The target was the rhodanese-related sulfurtransferase from Streptococcus.

Target sequence: MSPITLTGWLLLVGIVGYYTWNYFSFRRMAKQVDNDTFKDLMRQGQLIDLREPAAYRNKHILGARNFPAQQFEAAIKGLRKDKPVLIYENMRPQYRVRAVRLLKKAGFEAVYVLKDGIDYWDGKVK

Starting nanobody, numbered sequentially along the chain: QVQLVESGGGSVQAGGSLRLSCAASGSTFSIPGMGWYRQAPGKQRELVAAILGPRITLYADFVKGRFTISRDNAKNTVYLQMNSLKPEDTAVYYCKALASSSPDFSDVYAYWGQGTQVTVSS

Backbone model:
């Protein structure tokens, strides 16, 4: 195998490996949990509603703060990194993937998502 | 599937110490969280301690300072060092793990051990 061909193969393997690693690392960031696990974690953590302010005012999980998508990156600067962050929206995903990506980029290590959103929440609301 | 095996329970006099271990085995992609719960007869299960990240450790108010949780990531094993045990600590102690069983899924499921009895005599 020529030095040029070997170098080409090593670069290709490196590029593919980098993008493959980034893709799977991202998919693992979105840790989705059920209602019971979410209830356990939210007592010890920071509960965040990702929905628009109108939906939040109409009905939200008791104790949640509203960090809508447009303000999210600035708003998370007020969160503690030594506590878990619990995020939710409606059952249909809209912002959860972006929110988790931004939280991980900002150095948050324990981020959990309510799997079925507020739509199937069986705990207290306000 | 993830299987959790607790060990280290037993009987001890008040003021004594015990070390619980819980090993996770089976098909799993990642285990982002592990911890301990307890249930006394006639009471609801309650959190004792949990590790949710490298710098994220939680303790219940009643056990902070007496118990220490630690984790060996290479062995997927969580430990609970229980010192200065009181009769009120008598309960079945359950291991809990938050685990993903597939690299293609972001879903994390709760898995429970069978429990280990801890009895603290006066």
């Amino acid at each position: 195998m020529s030095p040029i061909t070997l170098t080409g193969w090593l670069l290709l393997v490196g590029i593919v490996g980098y993008y493959t690693w980034n893709y799977f690392s991202f998919r693992r960031m979105a840790k989705q949990v059920d209602n019971d696990t979410f209830k356990d974690l939210m007592r010890q953590g920071q509960l965040i509603d990702l929905r628009e302010p109108a939906a939040y005012r109409n009905k939200h999980i008791l104790g949640a703060r509203n960090f809508p998508a447009q303000q999210f990156e600035a708003a998370i600067k007020g969160l503690r990194k030594d506590k878990p962050v619990l995020i939710y929206e409606n059952m249909r995903p809209q912002y959860r993937v972006r929110a988790v990506r931004l939280l991980k980029k900002a150095g948050f290590e324990a981020v959990y998502v309510l799997k079925d959103g507020i739509d199937y929440w069986d705990g207290k609301v306000k | 599937q993830v299987q959790l095996v607790e060990s280290g329970g037993g009987s001890v006099q008040a003021g004594g110490s015990l070390r619980l271990s819980c090993a996770a085995s089976g098909s799993t992609f990642s285990i982002p969280g592990m911890g301990w719960y307890r249930q006394a007869p006639g009471k609801q299960r309650e959190l004792v301690a949990a590790i949710l990240g490298p710098r994220i450790t939680l303790y219940a108010d009643f056990v902070k300072g007496r118990f220490t949780i630690s984790r060996d990531n290479a062995k997927n094993t969580v430990y609970l060092q229980m010192n200065s045990l009181k009769p009120e600590d008598t309960a079945v102690y359950y291991c809990k793990a938050l685990a993903s069983s597939s690299p293609d899924f972001s879903d994390v499921y709760a898995y429970w051990g069978q429990g280990t009895q801890v009895t603290v005599s006066s």

All structures and outcomes described here were predicted by computer, and none was measured in an experiment.

The first mutant, F29W/P54H/V108Q, had lower predicted affinity than the starting design, which remained the current lead. In CDR3, Val108 had rested against target Lys31 and Val33 and formed a backbone hydrogen bond with Gln32. The polar glutamine only grazed this loop, suggesting that the site preferred a hydrophobic side chain. The blame could not be placed on it alone, although His54 in CDR2 kept contact with target Glu109 and CDR1 position 29 had no stable partner either way.

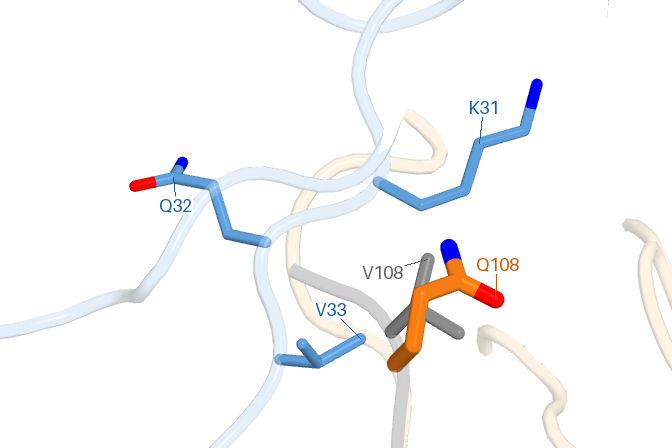
V108Q is shown with the old side chain in gray, the new one in orange, and target Lys31, Gln32 and Val33 in blue. The close-ups each come from a single predicted structure, whose polar contacts are dashed; the text counts only contacts that most of the models share.

P32A/G53T/P54E left predicted affinity about level and was not kept. In CDR1, Ala32 met target Lys31 as proline had. In CDR2, Thr53 added packing and a hydrogen bond to target Glu109, but Glu54 lost touch with that residue and Arg55 lost its backbone hydrogen bond to it. The gains and losses may have cancelled.

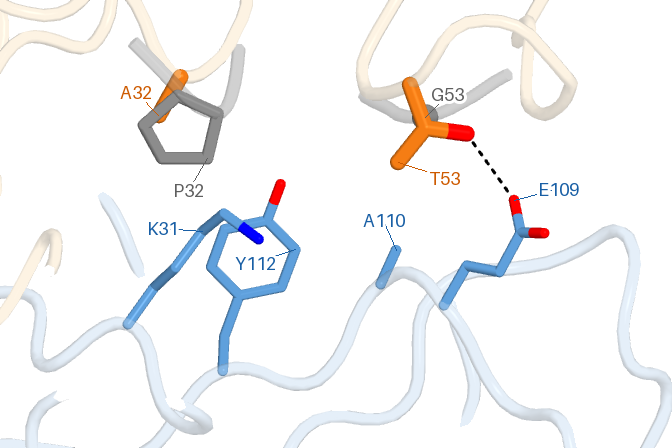
P32A and G53T are shown with target Lys31, Glu109, Ala110 and Tyr112.

With S30N/P103M, predicted affinity rose, and this mutant became the current lead. Position 30 in CDR1 had no lasting target contact before or after. In CDR3, Pro103 had only brushed target Phe24, and methionine found no regular partner. The contacts did not explain the gain.

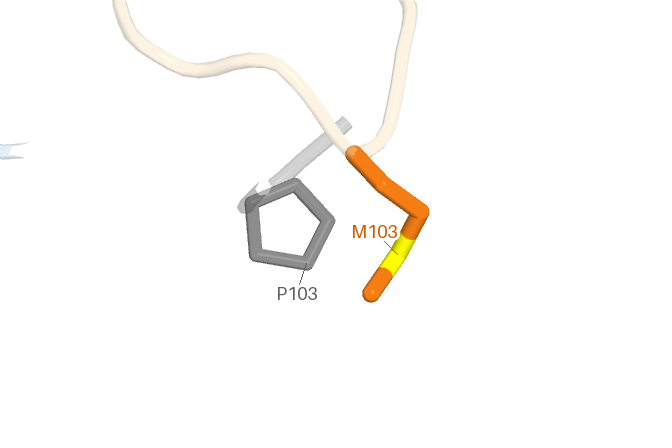
P103M is shown with no target residue near enough to draw.

The single replacement R55Y was expected to hurt. In the current lead, this CDR2 arginine held target Glu109 through packing, a backbone hydrogen bond and a salt bridge. Tyrosine preserved only the packing, so a positive charge beside the glutamate probably mattered, and Arg55 stayed.

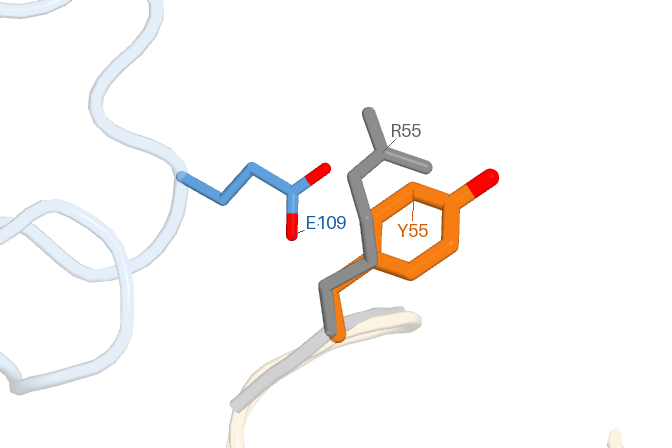
R55Y is shown beside target Glu109.

G53T/D104F/S106A raised predicted affinity and was carried forward. Where glycine had offered little, Thr53 hydrogen-bonded to target Glu109 and lay against target Ala110. In CDR3, Phe104 gave up the aspartate's salt bridge to target Arg27, but binder Asp107 took it over, leaving target Lys115, while binder Phe105 settled against target Phe24. Ala106 kept a backbone hydrogen bond to target Arg27, lost the one to Gln32, and touched Arg28 and Lys31. With so much rearranged, no single replacement could take the credit.

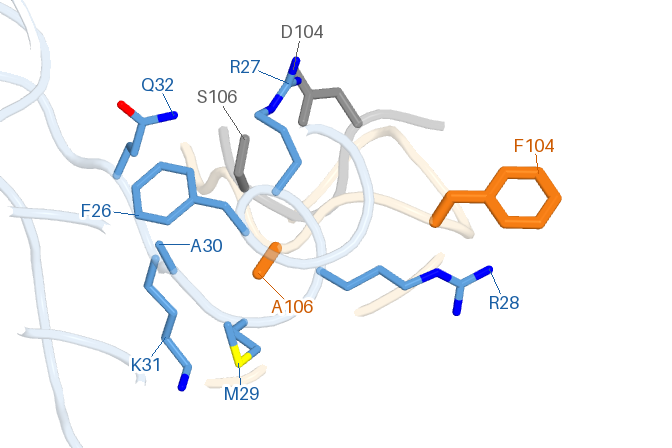
S106A and D104F are shown along the target stretch from Phe26 to Gln32.

Predicted affinity fell with D107Y, which was discarded. Asp107 had supplied a salt bridge to target Arg27 and a hydrogen bond to Gln32, whereas tyrosine simply lay against Gln32, Val33 and Lys115. On this positively charged patch, extra packing apparently could not make up for the lost polar bonds.

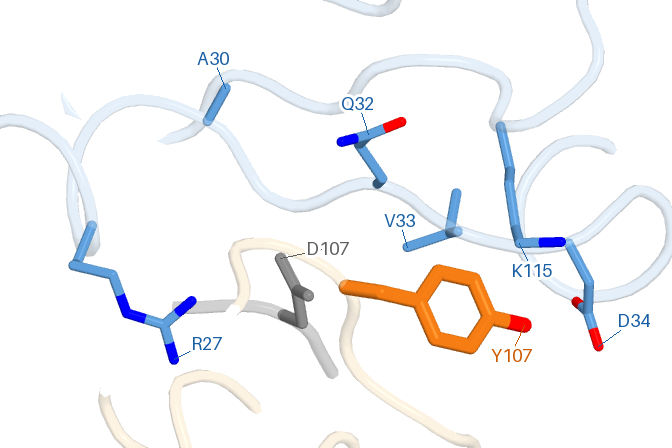
D107Y is shown among target residues including Arg27, Gln32, Val33 and Lys115.

S102D/F105L, both in CDR3, also lowered predicted affinity. The Phe105 ring had leaned on target Phe24 and Arg27, while the smaller leucine hardly reached Arg27 and Arg28. Binder Phe104 picked up the Phe24 contact, and Asp107 switched from target Arg27 to Lys115. Position 102 stayed out of regular contact, though an indirect effect on the loop remained possible.

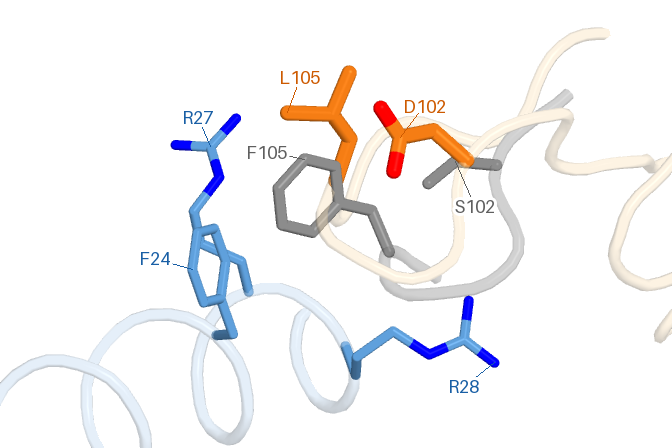
F105L and S102D are shown with target Phe24, Arg27 and Arg28.

V108L was expected to help, and it joined the current lead. Valine's only firm contact at this stage had been its backbone hydrogen bond with target Gln32. Leucine kept that bond and reached target Lys31 and Tyr112, although binder Pro32 lost contact with Lys31. Because the replacement came alone, the gain belonged to it, probably through a better hydrophobic fit against the tyrosine ring and the lysine's carbon chain.

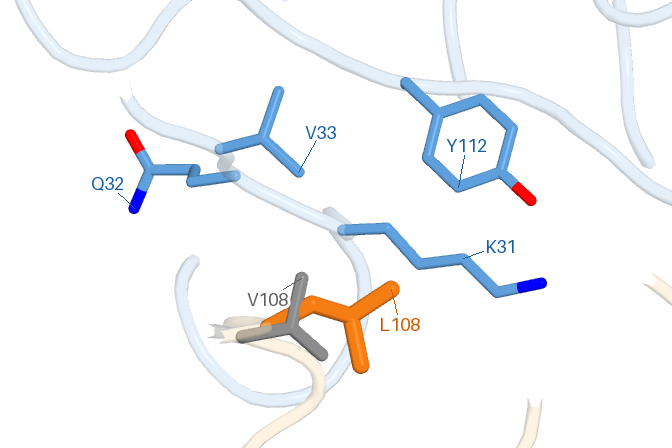
V108L is shown with target Lys31, Gln32, Val33 and Tyr112.

Against this new lead, P32V/F105L reduced predicted affinity. Val32 restored the CDR1 contact with target Lys31, while Leu105 stayed against target Arg27 but no longer met Phe24. Either replacement could have been responsible, and regaining a contact was not enough to improve the design.

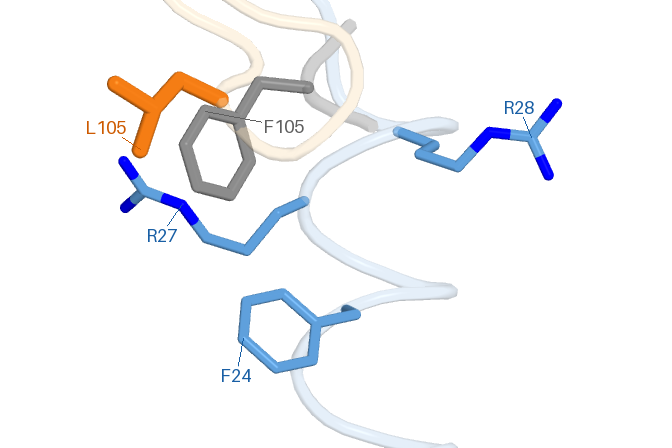
F105L is shown near target Phe24, Arg27 and Arg28.

For S100A/S102D/F105L, predicted affinity fell as well. CDR3 positions 100 and 102 had no consistent partners in either form, and Leu105 made only glancing contact. Target Arg27 also lost its backbone hydrogen bond with binder Ala106 and its salt bridge with Asp107, so a looser hold on that arginine was a plausible cause.

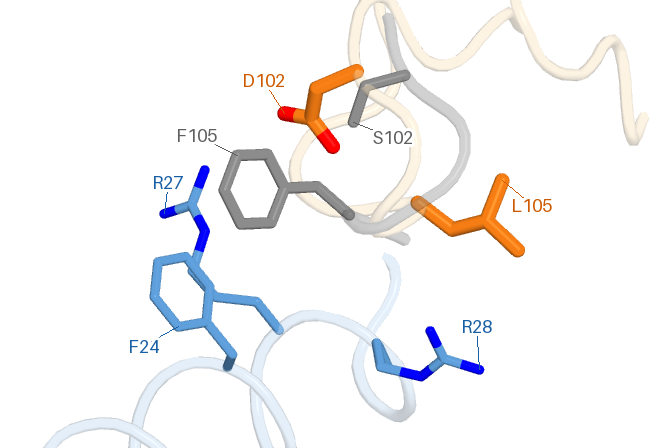
F105L and S102D appear alongside target Phe24, Arg27 and Arg28.

The combination P32V/S102D/F105L was likewise expected to hurt. Val32 again reached target Lys31, but neither Asp102 nor Leu105 held on to the target, and the backbone hydrogen bond of Ala106 moved from target Arg27 to Gln32. Every mutant containing S102D had fared worse, but always alongside F105L, so their effects could not be separated.

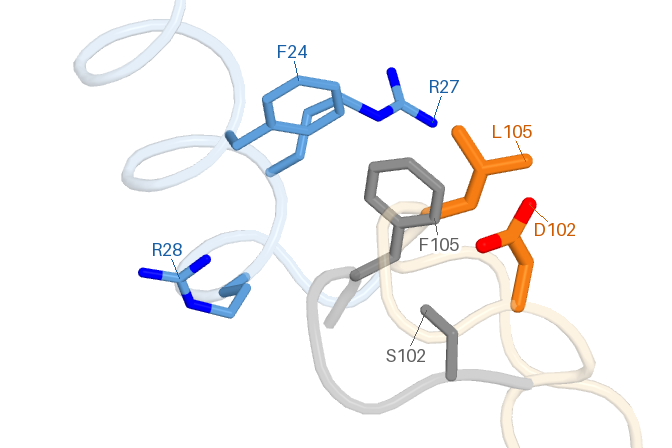
Target Phe24, Arg27 and Arg28 are drawn with F105L and S102D.

L58I/M103G/L108V brought predicted affinity down. In CDR2, Ile58 preserved leucine's contacts with target Gln44 and Pro84, and position 103 remained without a stable partner. Returning to Val108 removed the packing against target Lys31 and Tyr112 along with the backbone bond to Gln32. That agreed with the earlier benefit of leucine, though glycine may also have made CDR3 more flexible.

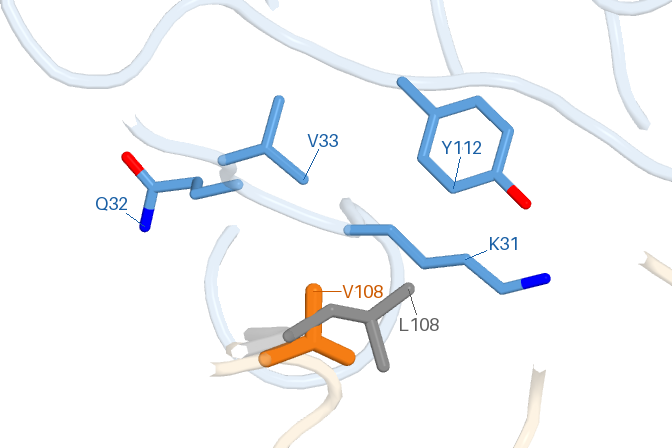
L108V is shown with target Lys31, Gln32, Val33 and Tyr112.

Predicted affinity fell sharply with A110F in the binder's CDR3. Alanine had scarcely met target Thr37, whereas phenylalanine pressed against Thr37, Asp40 and Leu41. Meanwhile binder Leu98 shifted from target Thr37 to Tyr112, and binder Leu58 lost target Pro84. The bulky ring probably disturbed the surrounding fit, a reminder that a residue can gain contacts at the expense of the whole interface.

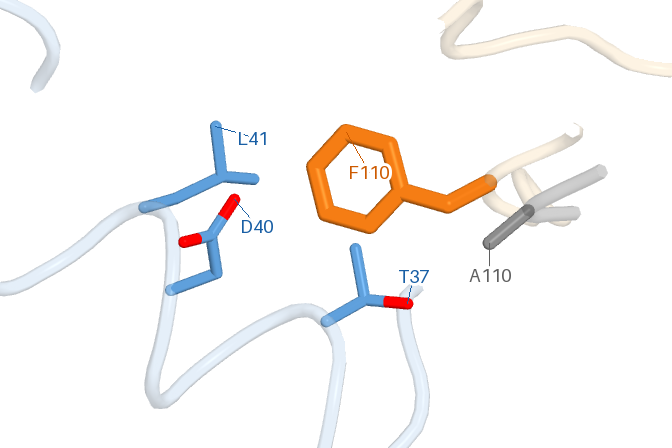
The binder's A110F is shown with target Thr37, Asp40 and Leu41.

S100A/F105L/D107L was expected to hurt and was set aside. Ala100 had no lasting contact, and Leu105 only skimmed the target. Leu107 lay against target Gln32 and Lys115 but could form neither the salt bridge to Arg27 nor the aspartate's hydrogen bond to Gln32. Although not isolated here, that loss echoed D107Y.

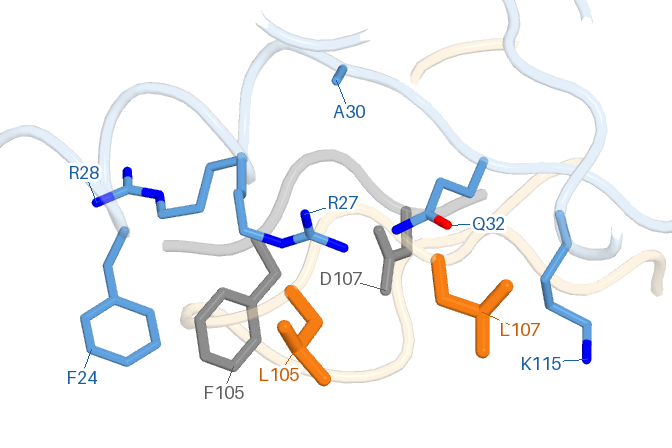
D107L and F105L are shown with target residues including Phe24, Arg27, Gln32 and Lys115.

L52I/L58F/A106T caused a large fall in predicted affinity. In the current lead, the CDR2 residues Leu52 and Leu58 together covered target Leu41, Gln44 and Pro84, while Ala106 sat against target Ala30 and Lys31. The mutant could not be placed reliably on the target, so there were no new contacts from which to explain the result.

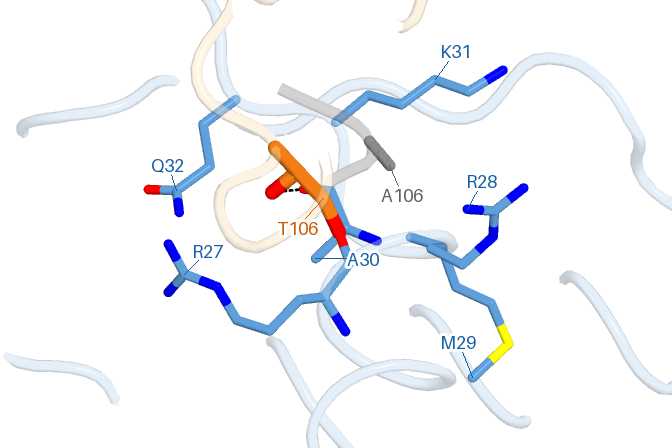
A106T is shown with the target stretch from Arg27 to Gln32.

L58E/Y59S/A106Y was also expected to hurt badly. Glu58 still met target Gln44 and Pro84 and even added a salt bridge to Lys83, while neighboring position 59 remained marginal. Tyr106 kept the backbone bond to target Arg27 and traded contact with Ala30 for Arg28. These contacts did not account for so large a loss, though partly burying a charge at position 58 or crowding position 106 might have contributed.

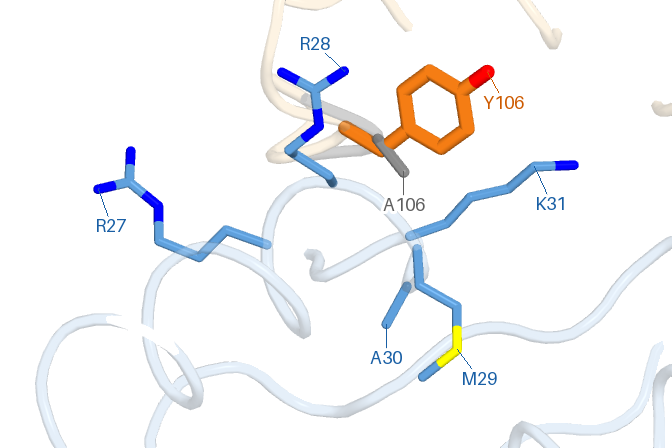
A106Y is shown with the target stretch from Arg27 to Lys31.

With L58I/F105L, predicted affinity was essentially unchanged, and the current lead stayed. Ile58 retained the contacts with target Gln44 and Pro84, while Leu105 kept Arg27 and lost Phe24. Binder Lys96 gained a hydrogen bond to target Thr37, and Leu108 reached target Val33, perhaps in compensation. The Phe105 ring was therefore dispensable in this setting, which cautioned against blaming the earlier losses on F105L alone.

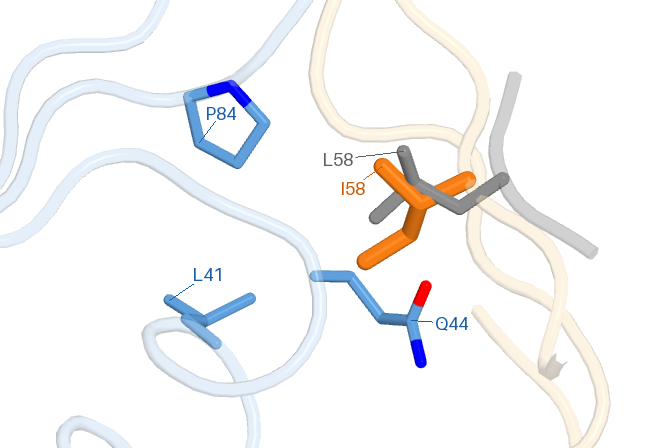
L58I is shown with target Leu41, Gln44 and Pro84.

The best design overall carried S30N/G53T/P103M/D104F/S106A/V108L. Its predicted affinity was far above that of the start, and its interface was modelled with confidence.

Final sequence: QVQLVESGGGSVQAGGSLRLSCAASGSTFNIPGMGWYRQAPGKQRELVAAILTPRITLYADFVKGRFTISRDNAKNTVYLQMNSLKPEDTAVYYCKALASSSMFFADLYAYWGQGTQVTVSS

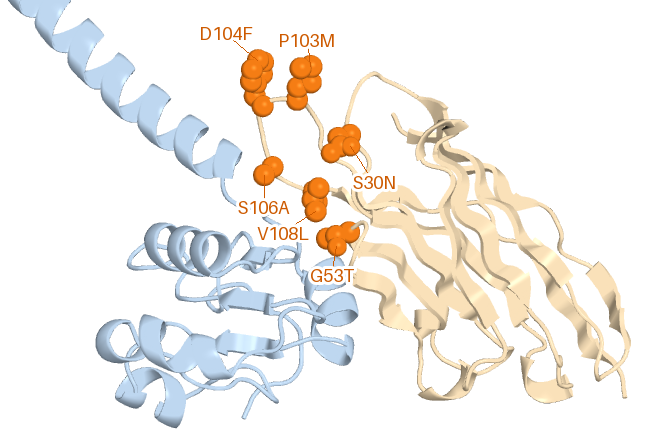
The final complex is shown with the target in pale blue, the binder in pale orange, and side chains that differ from the start as orange spheres.

Against this target, the predictions favored a CDR3 that followed the target backbone, with Ala106 bonded to target Arg27 and Leu108 to Gln32. Single replacements gave the clearest preferences: leucine at 108 to reach target Lys31 and Tyr112, an acidic residue at 107 for target Arg27, a small residue at binder position 110, and arginine at 55 for target Glu109. Phenylalanine at 105, a small side chain at 106 and a hydrogen-bonding threonine at 53 were supported only by combined replacements.

The rest of the predicted interface relied on aliphatic Leu52, Ile56 and Leu58 in CDR2, spread over target Leu41, Gln44, Asp82, Pro84 and Ala110. Binder Lys96 and framework Tyr37 met target Asp40, framework Leu47 met target Gln44, and Leu98 covered target Thr37. The predictions argued against removing the charge at 55 or 107 or adding bulk at 110 and, less certainly, against glutamine at 108, aspartate at 102, larger residues at 106, and aromatic or acidic side chains at 58.